Biochemist: The target is a MarR family DNA-binding transcriptional regulator from Bacteroidota: MTKLSYSNVGTLLDRTTRLLKAHFQRAFKEAEIDLTPEQWVLLDHLQASGASSQTDLANGTFKDAPTVSRIIDKLAKKGFAARTRFPNDRRRYQVALTKKGEETHAVLYPRVQALREQTWEGLTEDDYAEFTRLLEGIRDNFPE

The starting binder is a nanobody: EVQLVESGGGLVQAGGSLRLSCVASGIRKLVGRHAWYRQPPGNERDWVATIESKRTSYADSVKGRFTVSRDNAKNTLYLQMNSLEPEDTATYYCWDLLMGIWGQGTLVTVSS

Folding the sequences together gives this model.
């Protein structure tokens, strides 16, 4: 039998992802910040990009519009982000971090960076680049 | 230590073309998601284009006129801008989503 066992690789990927998310979630809880890893990703994006329309966020992150809207709603309910009008077009809304969102980012960022450093401990830049290429290659075999 | 440096901006007549470059230093390979943003004078920063692997996406205002590409051997991200309009006047920034860093920006001025 020469069949490859893709379920073993899929299980390893799933377990690795869950483990990483658990460590990020723990770090957020230890900082007494009510945030999920999914919410952190968009919060971090907004910190870097500044105010953005939801359409641009969806297109720029390759996420569908309902997904982006759901995450923004949760960030807004928690006081981390807000929708405001564009200064030059009152019919359009932009999303930006609130002051609380910016402060929350500042508290969490060094913890996230430490976890990213720990994630790659013992691995090289070539490992990182190849791993990213392989993940993108697998993803690209499937339509959105 | 990792830095992004944009270049290729300048003054161009409407209808003209420019190619912007964004060179990454401090890394051996350019991977992951990269984007171009622009900030028109007196306005908010706007998303322009994103590239990740084989996938590209563009803001409606530039679709068909701008092309984002990447040369991994040179650690360089490109934005080819054709059929430029005065509305394209802005400071253009490249962004590495994975590392969360911005370049310093390059000014593009399109005159009528």
């Amino acid at each position: 039998m020469t069949k490859l066992s893709y379920s073993n690789v899929g299980t390893l990927l799933d377990r690795t992802t869950r483990l990483l998310k658990a460590h990020f979630q723990r770090a957020f809880k230890e900082a007494e910040i009510d945030l999920t890893p999914e919410q952190w990703v968009l919060l971090d994006h907004l910190q870097a990009s500044g105010a953005s329309s939801q359409t641009d966020l969806a297109n720029g992150t390759f996420k569908d519009a309902p997904t982006v809207s759901r995450i923004i709603d949760k960030l807004a309910k928690k006081g981390f982000a807000a929708r405001t009008r564009f200064p030059n077009d009152r019919r359009r809304y932009q999303v930006a971090l609130t002051k609380k969102g910016e402060e929350t980012h500042a508290v969490l960022y060094p913890r996230v960076q430490a976890l990213r450093e720990q994630t790659w401990e013992g691995l090289t830049e070539d490992d990182y680049a190849e791993f990213t290429r392989l993940l993108e290659g697998i993803r690209d075999n499937f339509p959105e | 230590e990792v830095q992004l440096v944009e270049s290729g901006g300048g003054l161009v007549q409407a209808g003209g073309s420019l190619r912007l470059s964004c060179v990454a230093s401090g890394i051996r390979k350019l991977v992951g998601r990269h984007a171009w943003y622009r900030q028109p004078p007196g306005n908010e920063r706007d998303w322009v284009a994103t590239i990740e692997s084989k996938r590209t996406s563009y803001a409606d205002s530039v679709k068909g006129r701008f092309t984002v590409s990447r040369d991994n051997a040179k650690n360089t991200l490109y934005l080819q801008m054709n059929s430029l309009e005065p509305e394209d006047t802005a400071t253009y920034y490249c962004w590495d989503l994975l590392m969360g860093i911005w370049g310093q920006g390059t000014l593009v001025t399109v005159s009528s």

Structural biologist: Every structure and binding outcome here is a computed prediction, not a measurement.

Biochemist: How would you describe the impact of K29R on binding?

Structural biologist: Negligible, the predictions suggest. In CDR1, either side chain rests against target A129. Arginine adds a salt bridge to target E130 but approaches target R133, so attraction and repulsion may cancel. The parent sequence stays.

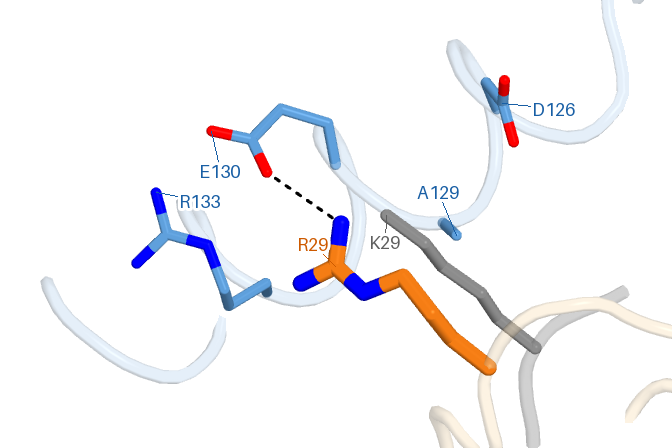
K29R beside target A129, E130 and R133, with the old side chain gray, the new one orange and target residues blue. In every panel, a dashed line is a polar contact in that particular model; only those that persist from model to model count as bonds in the text.

Biochemist: After V31S/G32Q, does the nanobody bind more or less avidly?

Structural biologist: Less avidly, as modelled. In CDR1, V31 nestles against target Y128, A129 and T132, while G32 grazes target T132 and E136. The variant cannot be placed reliably, so lost hydrophobic contact and crowding are only possible explanations.

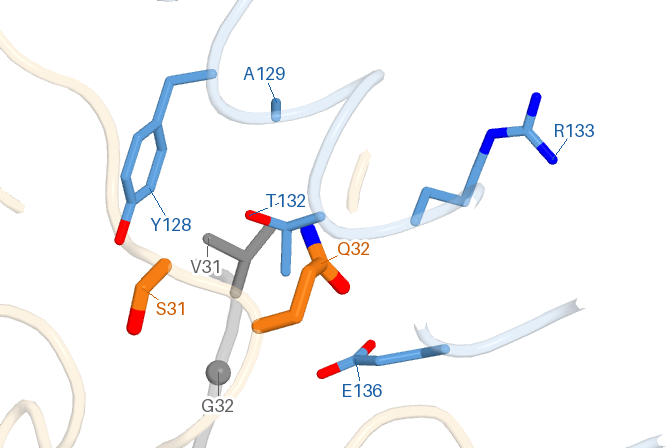
V31S/G32Q near target Y128, A129, T132 and E136.

Biochemist: Does S53I/L98M weaken or strengthen binding?

Structural biologist: It weakens predicted binding. S53 in CDR2 hydrogen-bonds to target D140, and L98 in CDR3 leans on target Y128. Isoleucine lacks serine's hydroxyl, which may matter, but the new pose is uncertain and neither mutation is tested alone.

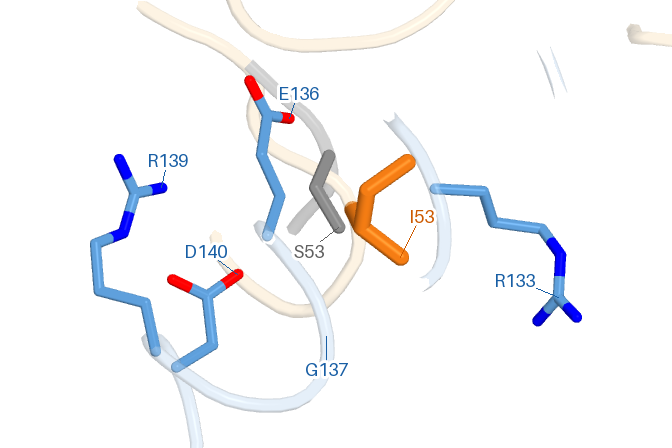
S53I near target E136, R139 and D140.

Biochemist: Claim: the G32Y variant binds better than the parent sequence. Agree or disagree?

Structural biologist: Disagree; it is predicted to bind worse. No dependable pose emerges. An aromatic ring may not fit where glycine skirts target T132 and E136.

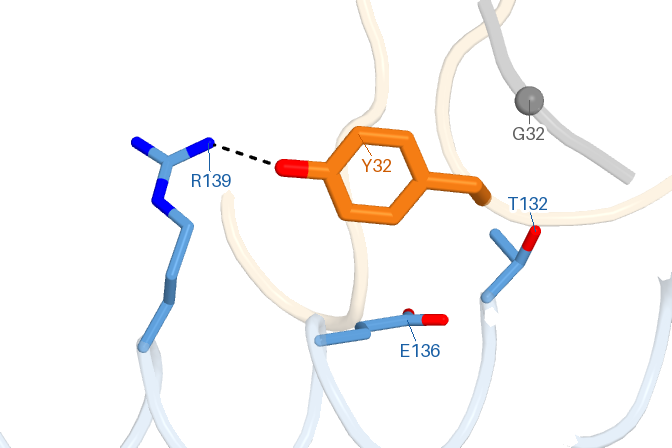
G32Y near target T132, E136 and R139.

Biochemist: What impact does T50H have?

Structural biologist: Negative, by prediction. T50 in CDR2 hydrogen-bonds to the backbone of target G60 and sits against target F62. The variant's placement is unclear, but histidine may be too large to reproduce that fit.

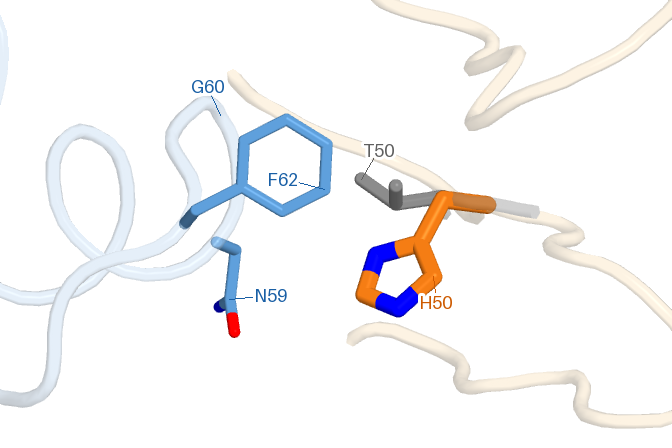
T50H near target N59, G60 and F62.

Biochemist: After R28K, is binding more or less avid?

Structural biologist: Apparently neither; computed binding looks unchanged. Both residues form a salt bridge from CDR1 to target D126, suggesting that either positive side chain serves. The parent sequence keeps arginine.

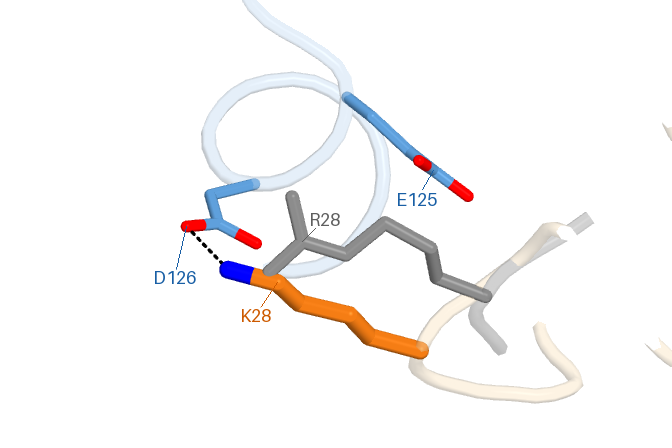
R28K near target E125 and D126.

Biochemist: Does K29D weaken or strengthen binding?

Structural biologist: It is expected to weaken it. Lysine lies against target A129, whereas the aspartate variant has no trustworthy pose. A negative charge may be unwelcome near target D126 and E130, consistent with arginine being tolerated.

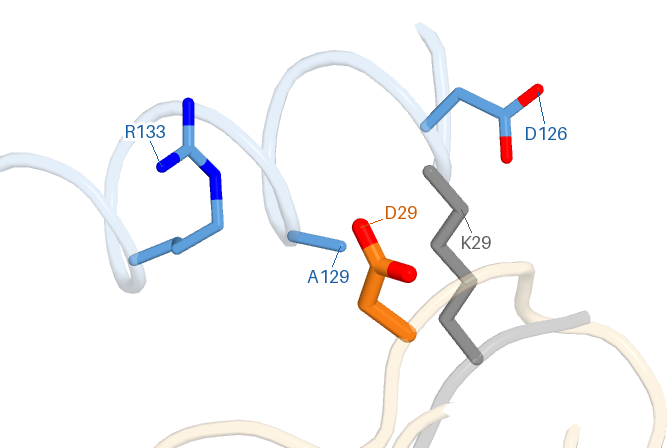
K29D near target D126, A129 and R133.

Biochemist: Claim: G32S improves on the parent sequence. Agree or disagree?

Structural biologist: Disagree; modelled binding is worse, and the pose is again unresolved. Since even serine is disfavored, I infer that the binder needs glycine's small size or backbone freedom beside target T132 and E136.

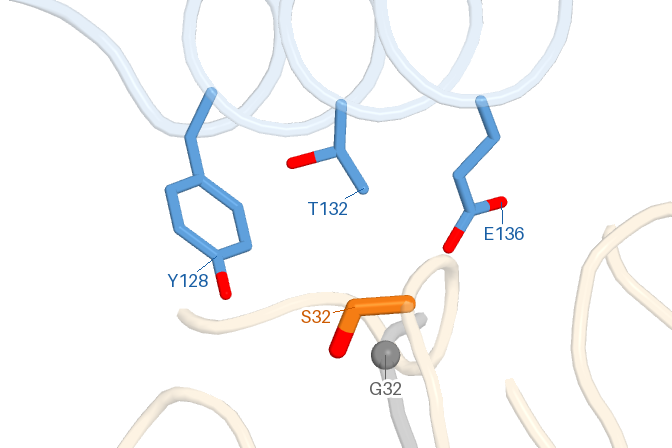
G32S near target Y128, T132 and E136.

Biochemist: How would you describe the impact of S57N/M99R?

Structural biologist: Strongly positive, in the predictions. In CDR2, N57 keeps serine's hydrogen bond to the backbone of target N59 and its contact with target F62, while adding packing against N59. In CDR3, M99 has no stable partner, but R99 forms a salt bridge with target E125 and lies along target Y128, a setting suited to its long, positively charged side chain.

Elsewhere, binder K29 gains a salt bridge to target E130 while nearing R133, and binder L98 and W102 lose their packing against target Y128 and A48, respectively. Either mutation could drive the improvement. This variant becomes the parent sequence.

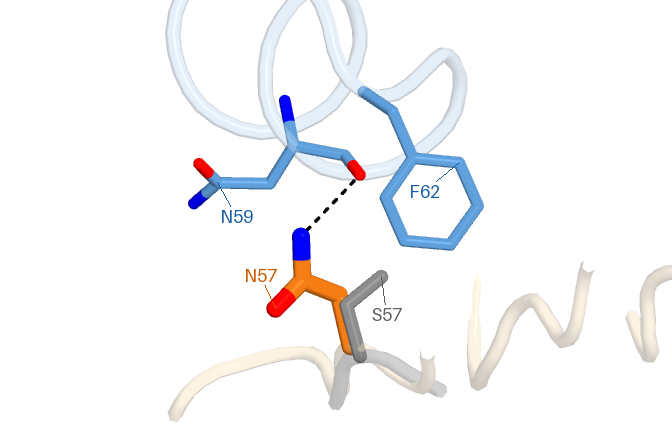
S57N near target N59 and F62.

Biochemist: After E52W/T56M, does it bind more or less avidly?

Structural biologist: Neither, it seems; predicted binding holds steady. In CDR2, E52 forms a salt bridge with target R139 but sits near the like charge of target E136. Tryptophan gives up both, hydrogen-bonds to E136 and still contacts target F62 and R139, possibly an even trade. Binder position 56 only brushes target F62 either way. Neither mutation is kept.

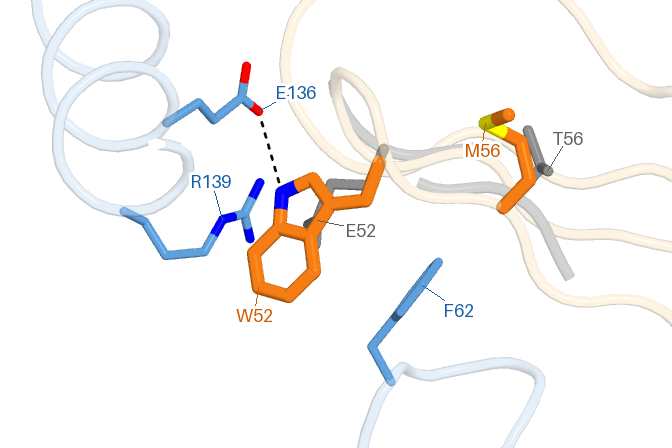
E52W/T56M near target F62, E136 and R139.

Biochemist: Does V31Q weaken or strengthen binding?

Structural biologist: It greatly weakens modelled binding. Glutamine contacts target A129 and T132 just as valine does, though binder K29 loses its salt bridge to target E130. Those contacts hardly explain so large a drop. The patch may prefer a compact hydrophobic residue, which also fits the step containing V31S.

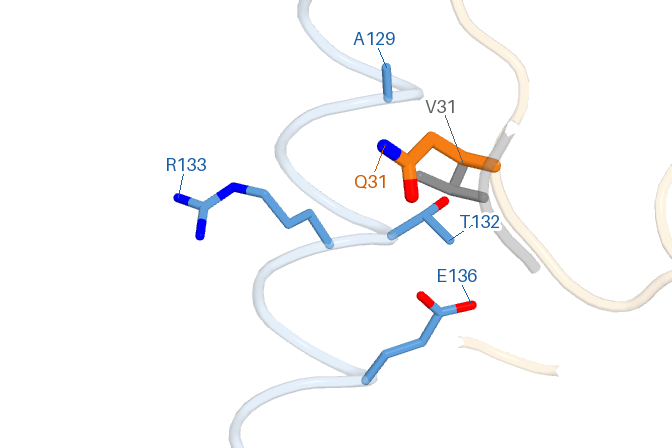
V31Q near target A129, T132, R133 and E136.

Biochemist: Claim: the T50Y variant is the better binder. Agree or disagree?

Structural biologist: Disagree; it is predicted to bind far worse. Tyrosine touches target N59 but loses threonine's hydrogen bond to target G60 and its packing against G60 and F62. Binder R33 and R55 also lose packing against target T61 and F62, respectively, and binder K29 loses its salt bridge. As with histidine, a ring seems too bulky here.

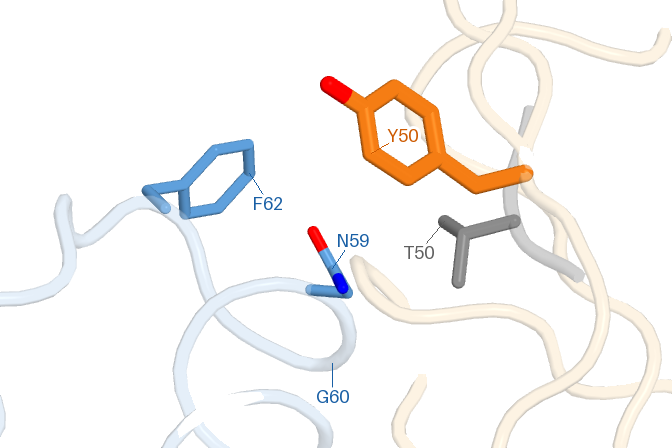
T50Y near target N59, G60 and F62.

Biochemist: What is the impact of R28K/N57S?

Structural biologist: Strongly negative, as computed. K28 preserves the salt bridge to target D126. S57 still hydrogen-bonds to target N59 but loses contact with target F62, and binder K29 loses its bridge to target E130. Because R28K alone is neutral in the starting sequence, the reversion is the likelier cause, suggesting that N57 matters.

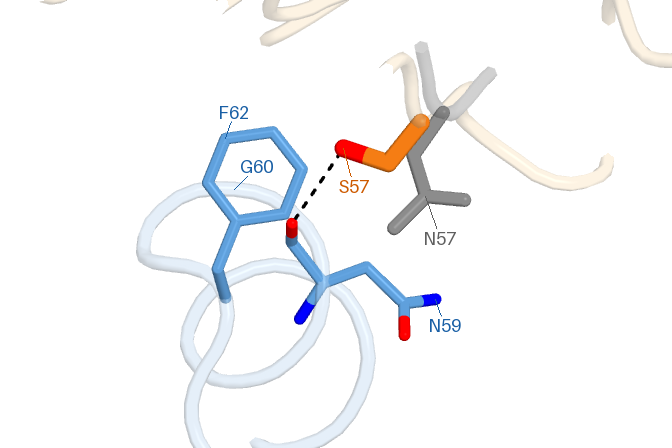
N57S near target N59, G60 and F62.

Biochemist: After I27V, is binding more or less avid?

Structural biologist: Less avid, the predictions indicate. I27 in CDR1 presses against target E125, which the shorter valine scarcely reaches. That extra carbon probably supplies useful packing, and isoleucine stays.

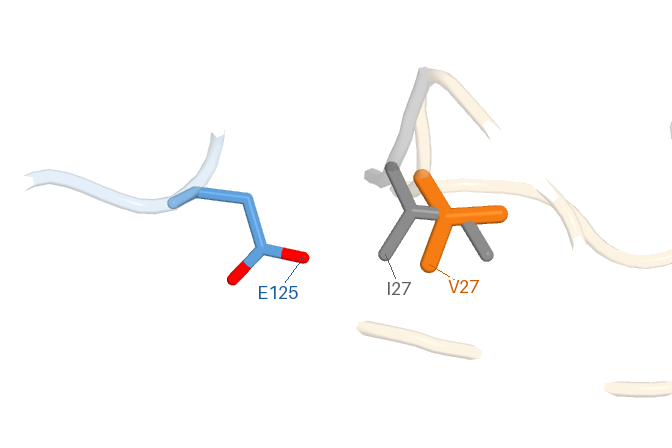
I27V near target E125.

Biochemist: Does T56I weaken or strengthen binding?

Structural biologist: It strengthens predicted binding. This CDR2 position becomes more hydrophobic while remaining beta-branched, but both residues merely skim target F62, so the contacts don't explain the gain. The mutation joins the parent sequence.

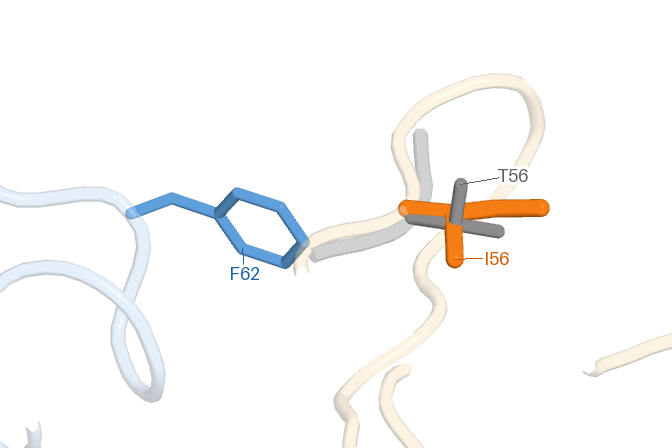
T56I near target F62.

Biochemist: Which design comes out best overall?

Structural biologist: The T56I/S57N/M99R variant, which has a confidently modelled interface and is predicted to bind far better than the start: EVQLVESGGGLVQAGGSLRLSCVASGIRKLVGRHAWYRQPPGNERDWVATIESKRINYADSVKGRFTVSRDNAKNTLYLQMNSLEPEDTATYYCWDLLRGIWGQGTLVTVSS

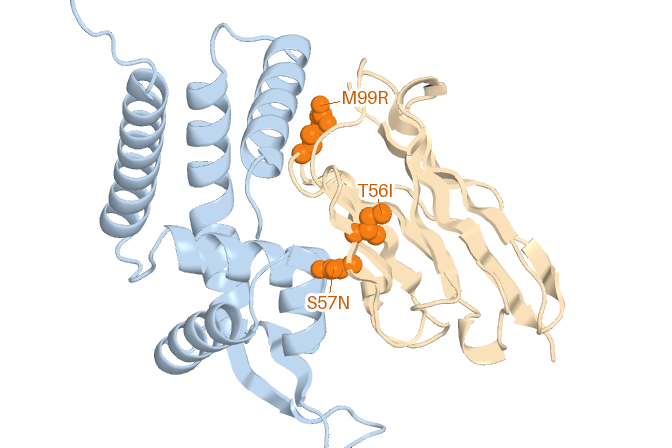
The whole final complex, with the target pale blue, the binder pale orange and the T56I/S57N/M99R side chains as orange spheres.

Biochemist: What does this target want from a binder?

Structural biologist: Along the target helix from E125 to D140, the predictions favor positive binder residues facing the acidic end: arginine or lysine at 28 for target D126, and probably R99 for target E125, though that mutation is never isolated. They also favor binder I27 for reach, a compact hydrophobic V31, and G32, whose backbone hydrogen-bonds to target E136 in the final design.

Around target N59 to F62, they favor modest polar side chains that hydrogen-bond to the backbone, namely binder T50 and N57, with isoleucine at 56. Binder S53 offers a hydroxyl to target D140. Binder R33, R55 and the aromatics Y37, W47 and W95 also carry the modelled interface, although no step tests them.

The predictions argue against an acid at binder position 29, a polar residue at 31, replacing glycine at 32, a ring at 50, or shortening the side chain at 27 or, probably, 57.